Interviewer: The target is the Streptomyces elongation factor G-binding protein C-terminal treble-clef zinc-finger domain-containing protein.

Target sequence: MHEPRADSRPHRSPRAESIAAQLAALTGSTPRLSVGAGRTRIETDLPPVLSDAGRHMLYATLASADDYGHEPDGGYIWVELHTRLPDPGALTSEQLQGLACAWCGARLYTCRSIGTIQLRPGLNGQLAETAELMVCSPVCATRHP

Starting minibinder: SRAEEIAERFKELLNREAEKHGYPIVDDDVFEVNVLEDDRIAVAALIPMLAEIVEEVIEELFGDEEPEIHINEYYDPDDEYKVLVVFIAPLN

Predicted starting complex, target first:
Amino acid sequence: MHEPRADSRPHRSPRAESIAAQLAALTGSTPRLSVGAGRTRIETDLPPVLSDAGRHMLYATLASADDYGHEPDGGYIWVELHTRLPDPGALTSEQLQGLACAWCGARLYTCRSIGTIQLRPGLNGQLAETAELMVCSPVCATRHP
Amino acid sequence: SRAEEIAERFKELLNREAEKHGYPIVDDDVFEVNVLEDDRIAVAALIPMLAEIVEEVIEELFGDEEPEIHINEYYDPDDEYKVLVVFIAPLN
Repeated sequence: MHEPRADSRPHRSPRAESIAAQLAALTGSTPRLSVGAGRTRIETDLPPVLSDAGRHMLYATLASADDYGHEPDGGYIWVELHTRLPDPGALTSEQLQGLACAWCGARLYTCRSIGTIQLRPGLNGQLAETAELMVCSPVCATRHP
Repeated sequence: SRAEEIAERFKELLNREAEKHGYPIVDDDVFEVNVLEDDRIAVAALIPMLAEIVEEVIEELFGDEEPEIHINEYYDPDDEYKVLVVFIAPLN
């Protein structure tokens, strides 16, 4: 059985497709997506002029990603989505309990889940021990002025 | 155009909710309409209402249609809550 291109490339998530569609809608440009180990990067060219409303809407989309930036020399913006969850050994108790952001460690106010990690595998009929990780929503805005 | 008609109806429904719940009036300057490279129409708005209210308005606006819709909750730099809505539809 042959699956063209799907066998050679990582899967694009619905979240990545949604952000790409929003960027396309707000900039008028087709975004470029690249999928790597644990990360999806989305780049899109900025139009020469954005209204004030357009800039605010664009920022709202960027802030929904896990990281974002602007490359002024290239005239494009980028976002990154993290598809690989943090290693549990690298997290504090508060992060594992969903009380602090799994990425930045800040106390959570508005937040979203990024998924469930396994703390211990299930063995001999025992259920796996898991933790649901929470992060800032929007992405750690106090660290991206 | 169909995009302008949808945006106008969306604004009407949002302003019904604004009056009902005490939100600011939504006018044309919070909307952006673009034509995409594949000739689809994109309508975006940044709305100072709760996401659940905006979602109810979108359901009323489209009924049984299933347009491509994207919604983000957002706090602007003044810490004011907003909802970004983007919907994408065929040109005709």

Designer: Every structure and outcome here is predicted rather than measured.

Interviewer: The first step swaps binder Glu73 to Asp and Tyr74 to His. Glu73 has no stable contact, while Tyr74 rests on target Tyr59 and Ala60.

Designer: It ranks higher and becomes the incumbent. His74 keeps only Ala60, and Asp73 remains unengaged. The binder's first strand gains contact with target Leu26 and Gly28, perhaps outweighing lost hydrogen bonds to target Thr30 and Gln22.

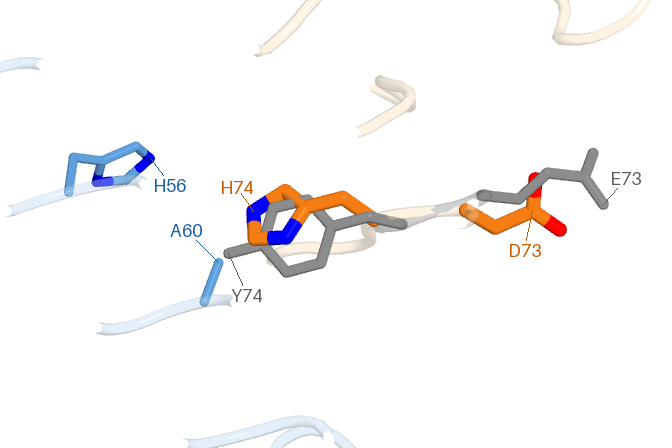
Tyr74 to His and Glu73 to Asp near target His56 and Ala60, the old binder overlaid on the new pose, with old side chains gray, new ones orange and target residues blue. Each close-up shows one of several predicted models, with close polar atoms joined by dashes; only those that persist from model to model count as bonds in the text.

Interviewer: What about Ala42 to Gly and Leu46 to Met, on the second strand? Ala42 lies against target Ala25, Leu46 against target His56 and Met57.

Designer: The pair ranks higher, and both carry forward. Gly42 only grazes Ala25, Met46 keeps Met57, and binder Glu37 regains its bond to target Thr30. Flexible methionine may fit better, though neither swap is isolated.

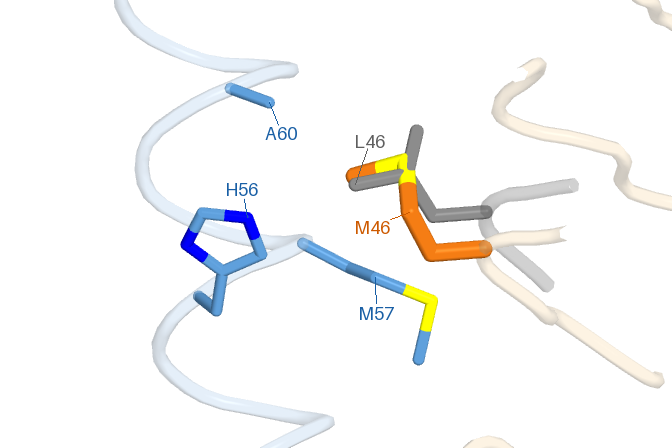
Leu46 to Met beside target His56, Met57 and Ala60.

Interviewer: Pro67 to Val and Asn72 to Asp? Pro67 is an unengaged loop residue, and Asn72 brushes target Ser18 and Gln22.

Designer: The ranking holds about level, so the incumbent stays. Val67 remains unengaged, and Asp72 hydrogen-bonds to Gln22, apparently to little benefit.

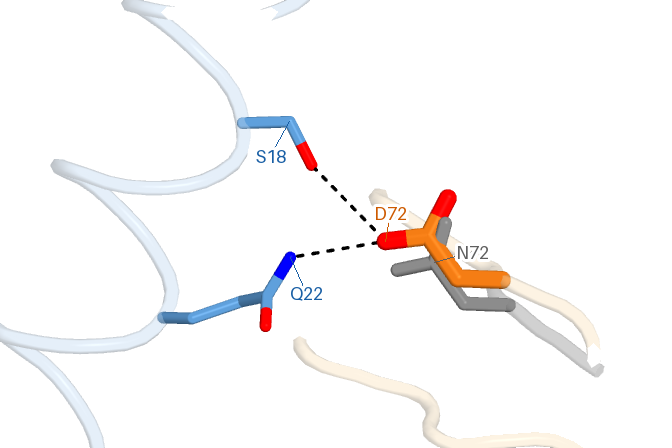
Asn72 to Asp near target Ser18 and Gln22.

Interviewer: Gly42 to Phe, with Ala44 to Val? Gly42 skims target Ala25, and Ala44 sits against target Leu26 and Met57.

Designer: That ranks far lower, with no reliable placement of the binder. Added bulk probably keeps the strand off the target helices, but either swap could be responsible.

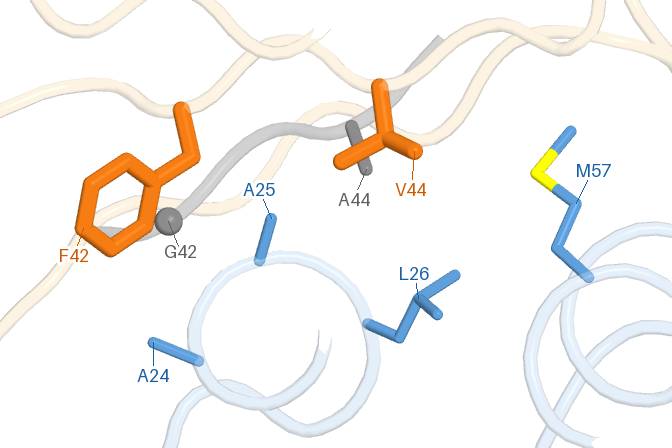
Ala44 to Val and Gly42 to Phe, with target Ala24, Ala25, Leu26 and Met57.

Interviewer: Now Val43 to Phe and Leu84 to Ala. Val43 hardly reaches target Ala25, while Leu84, on the fourth strand, meets target Met57.

Designer: They rank far lower. Phe43 stays marginal, and Ala84 gives up Met57, just brushing target Ala60. Lost hydrophobic packing is plausible, though phenylalanine might also strain the binder's fold.

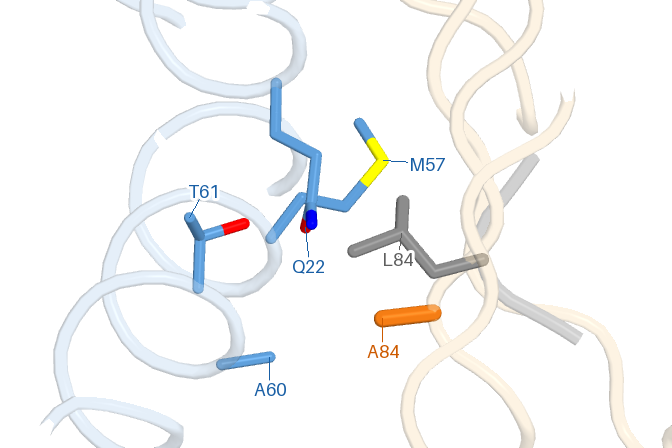
Leu84 to Ala beside target Gln22, Met57, Ala60 and Thr61.

Interviewer: Asp29 to Asn and Val35 to Ile? They only graze target Ala53 and Gly28, respectively.

Designer: The design ranks about the same and isn't kept. Both contacts stay faint, as one might expect of conservative swaps at the margin.

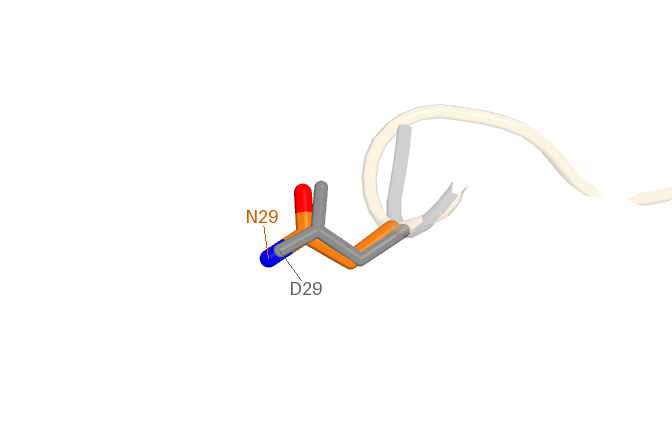
Asp29 to Asn, with no target residue near enough to draw.

Interviewer: Take Glu32 to Gln and Gly42 to Ser. Glu32, on the first strand, touches target Leu26 and hydrogen-bonds to target Ser51. Gly42 skims target Ala25.

Designer: The result ranks far lower. Gln32 bonds to Leu26's backbone instead, Ser42 presses on Ala25, and binder Asn34 and Leu36 lose their packing around target Ala24 and Gly28. Either swap may unseat that strand.

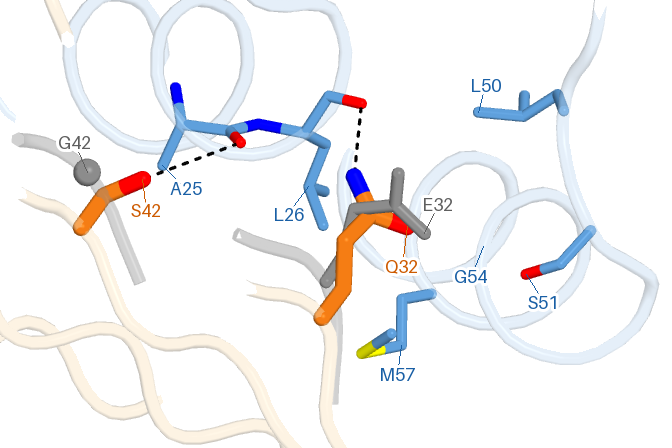
Glu32 to Gln and Gly42 to Ser, with target Ala25, Leu26, Ser51 and Met57.

Interviewer: On the third strand, His70 to Ser and Asn72 to His? His70 hydrogen-bonds to target Ser18 and leans on it and Ala21. Asn72 brushes target Ser18 and Gln22.

Designer: This ranks lower. His72 bonds to Ser18 and Gln22, but Ser70 scarcely reaches them. The new bonds seemingly cannot replace a ring lying against the helix at 70.

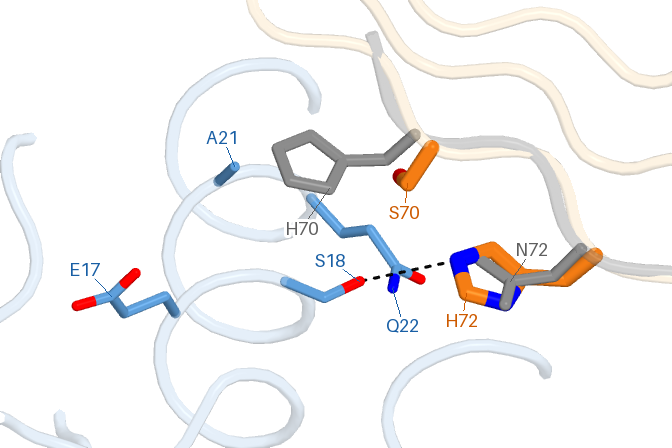
His70 to Ser and Asn72 to His, with target Glu17, Ser18, Ala21 and Gln22.

Interviewer: Asp29 to Ser and Glu37 to Ala? Asp29 grazes target Ala53, and Glu37 hydrogen-bonds to target Thr30.

Designer: The ranking hardly moves, and the incumbent stands. Ser29 stays peripheral and Ala37 loses the bond, which therefore looks dispensable.

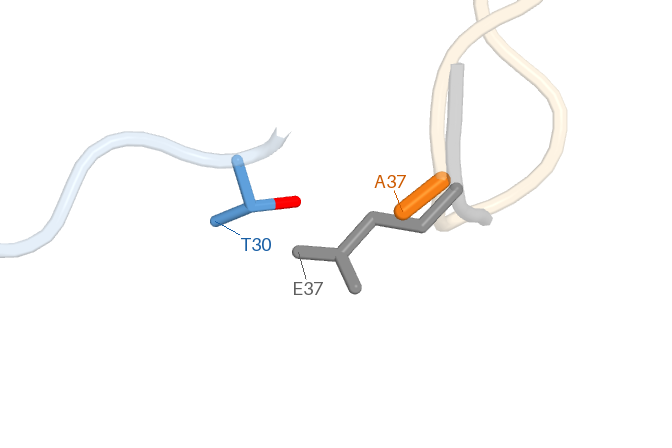
Glu37 to Ala near target Thr30.

Interviewer: Suppose Glu37 to Leu comes with Met46 to Glu. Glu37 has that Thr30 bond, and Met46 rests on target Met57.

Designer: Then it ranks lower. Leu37 barely reaches Thr30, while Glu46 keeps Met57 and bonds to target His56. Since the Thr30 bond seems expendable, I suspect the charge beside greasy Met57.

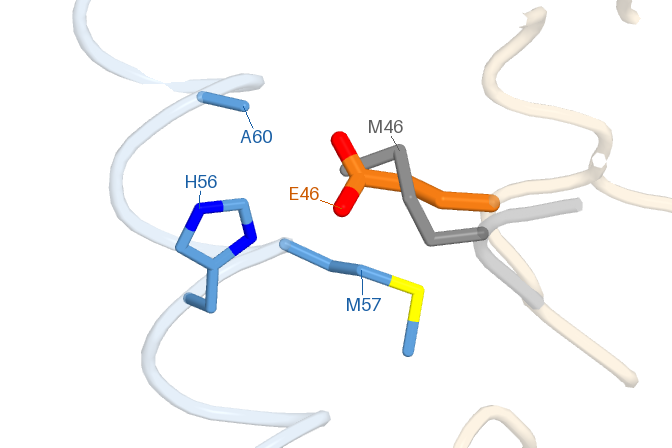
Met46 to Glu beside target His56, Met57 and Ala60.

Interviewer: Glu32 to Pro and Ala44 to Leu? Both touch target Leu26, with Glu32 also bonding to target Ser51 and Ala44 meeting target Met57.

Designer: This variant ranks far lower. Pro32 touches Leu26 and Met57, Leu44 only Leu26, and the binder shifts, breaking His70's bond to target Ser18. Proline may distort the strand, or leucine may crowd the interface.

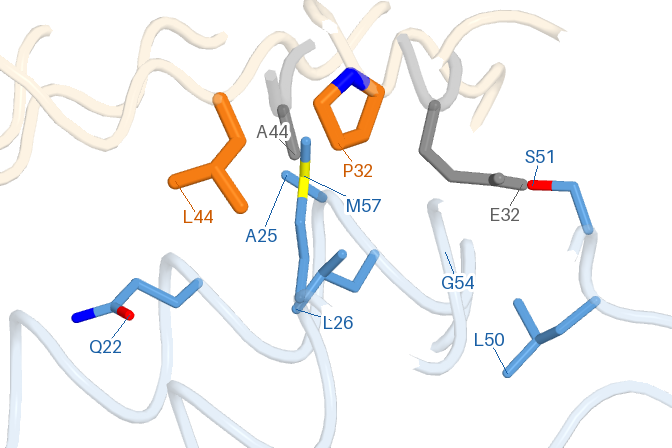
Glu32 to Pro and Ala44 to Leu, with target Ala25, Leu26, Ser51 and Met57.

Interviewer: How about Glu32 to Leu and Val86 to Ser? Glu32 contacts target Leu26 and Ser51, and fourth-strand Val86 lies against target Gln22.

Designer: Together they rank far lower. Leu32 keeps Leu26 without the Ser51 bond, and Ser86 still meets Gln22. The contacts explain little, though serine offers less nonpolar surface and favors strands less than valine.

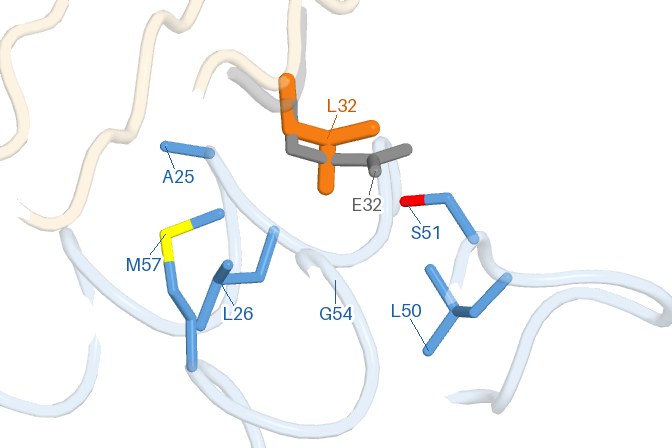
Glu32 to Leu near target Leu26, Ser51 and Met57.

Interviewer: Glu68 to Lys and Leu84 to Tyr? Glu68 grazes target Glu17 and Ala21, and Leu84 meets target Met57.

Designer: It ranks lower. Lys68 makes no lasting contact, although Tyr84 touches target Gln22, Met57 and Ala60 and bonds to Thr61. The ring may be too bulky, but the charge reversal could also matter.

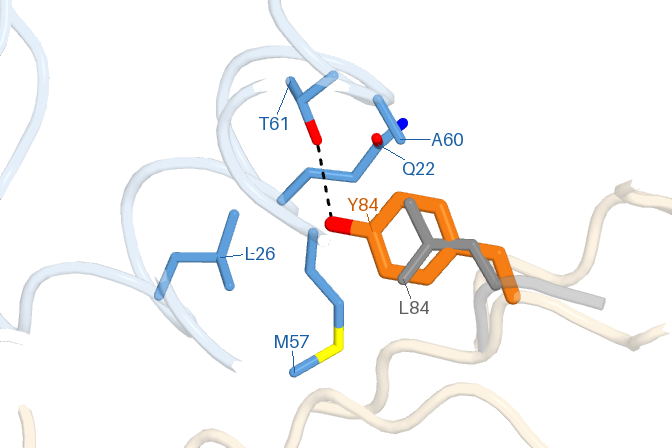
Leu84 to Tyr among target Gln22, Leu26, Met57, Ala60 and Thr61.

Interviewer: Next, Glu37 to Arg and Leu84 to Pro, whose old partners are target Thr30 and Met57, respectively.

Designer: That one ranks far lower. The binder moves, and neither new residue holds a contact. Proline, lacking a backbone NH, probably disrupts the strand as well as removing leucine's packing.

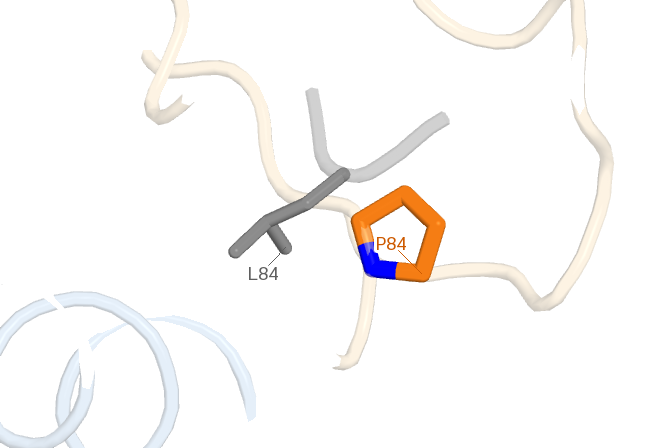
Leu84 to Pro, the old binder overlaid on the new pose, with no target residue near enough to draw.

Interviewer: Glu32 to Val and Lys82 to Gln? Glu32 touches target Leu26 and bonds to target Ser51, while Lys82 has no stable partner.

Designer: This ranks higher, giving a new incumbent. Val32 trades the bond for packing against both Leu26 and target Met57, and Gln82 stays unengaged. Compact, strand-favoring valine plausibly suits that hydrophobic patch, though Gln82 may contribute.

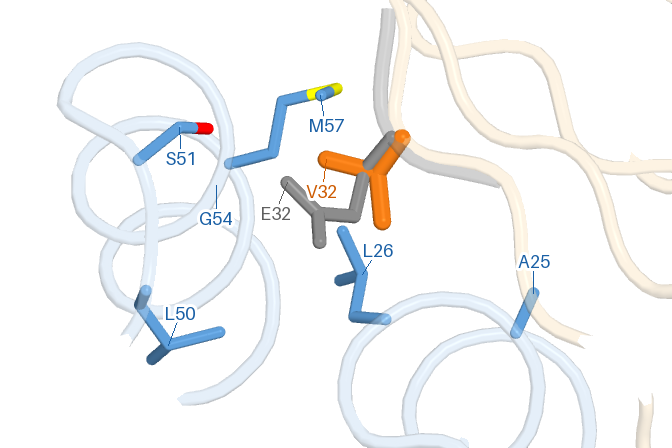
Glu32 to Val near target Leu26, Ser51 and Met57.

Interviewer: Asn34 to His and Ala44 to Arg? Asn34 bonds to target Ala25's backbone and touches target Gly28. Ala44 faces target Leu26 and Met57.

Designer: The pair ranks far lower, and no trustworthy pose emerges. A long, charged arginine likely fits that snug hydrophobic spot poorly, and histidine may forfeit the backbone bond.

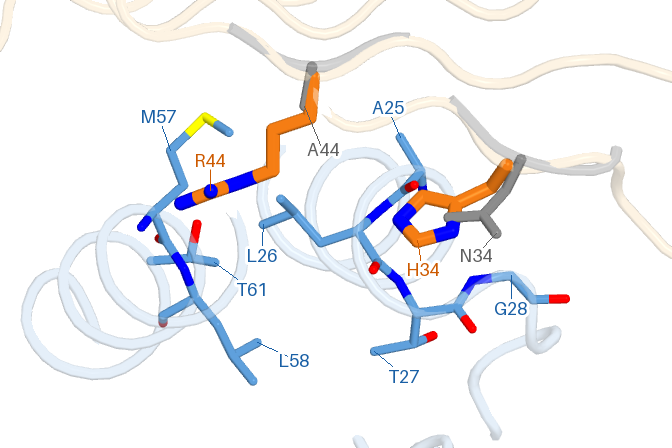
Ala44 to Arg and Asn34 to His, overlaid on the earlier pose, with target Ala25, Leu26, Gly28 and Met57.

Interviewer: And Ala44 to Ile with Val86 to His? Ala44 rests on target Leu26 and Met57, Val86 on target Gln22.

Designer: They rank far lower. Ile44 adds target Gln22 and Ala25, and His86 adds target Ala21, but binder His70 loses Ala21 and its bond to target Ser18. The larger side chains probably displace it.

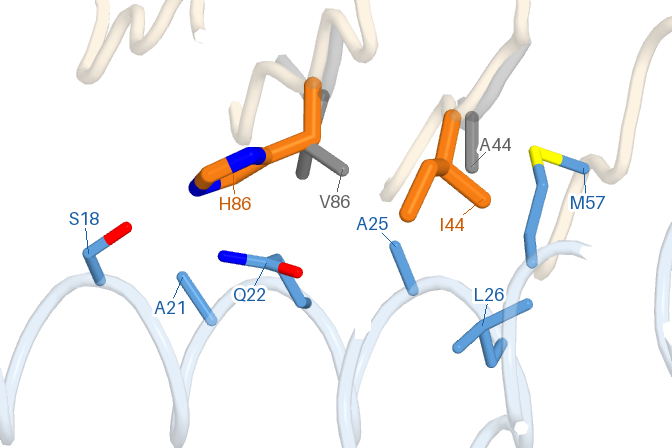
Ala44 to Ile and Val86 to His, with target Ser18, Ala21, Gln22, Ala25, Leu26 and Met57.

Interviewer: Which design comes out best?

Designer: The incumbent carrying Val32, Gly42, Met46, Asp73, His74 and Gln82. It ranks far higher than the start, with a confidently predicted interface.

Final sequence: SRAEEIAERFKELLNREAEKHGYPIVDDDVFVVNVLEDDRIGVAAMIPMLAEIVEEVIEELFGDEEPEIHINDHYDPDDEYQVLVVFIAPLN

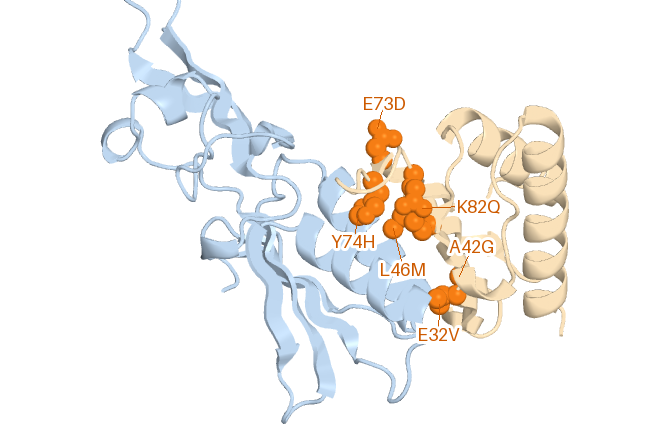
The final complex, target pale blue and binder pale orange, with side chains that differ from the start as orange spheres.

Interviewer: So what does this target want?

Designer: The predictions favor a sheet lying close against its helices. Binder Val32, Ala44, Met46 and Leu84 cover the hydrophobic patch of target Leu26 and Met57, while Leu36, Val86 and Ile88 add nonpolar contact at target Ala24, Gln22 and Ala21, respectively. The polar anchors are binder Asn34, bonding to target Ala25's backbone, and His70, bonding to target Ser18. Binder positions 29 and 37 look more forgiving.

Since every swap is paired, individual blame is inferred. Still, the predictions favor keeping binder positions 42 and 44 small, leucine at 84 and valine at 86. They disfavor proline in the contacting strands, charge beside target Met57, and trading close packing for extra hydrogen bonds.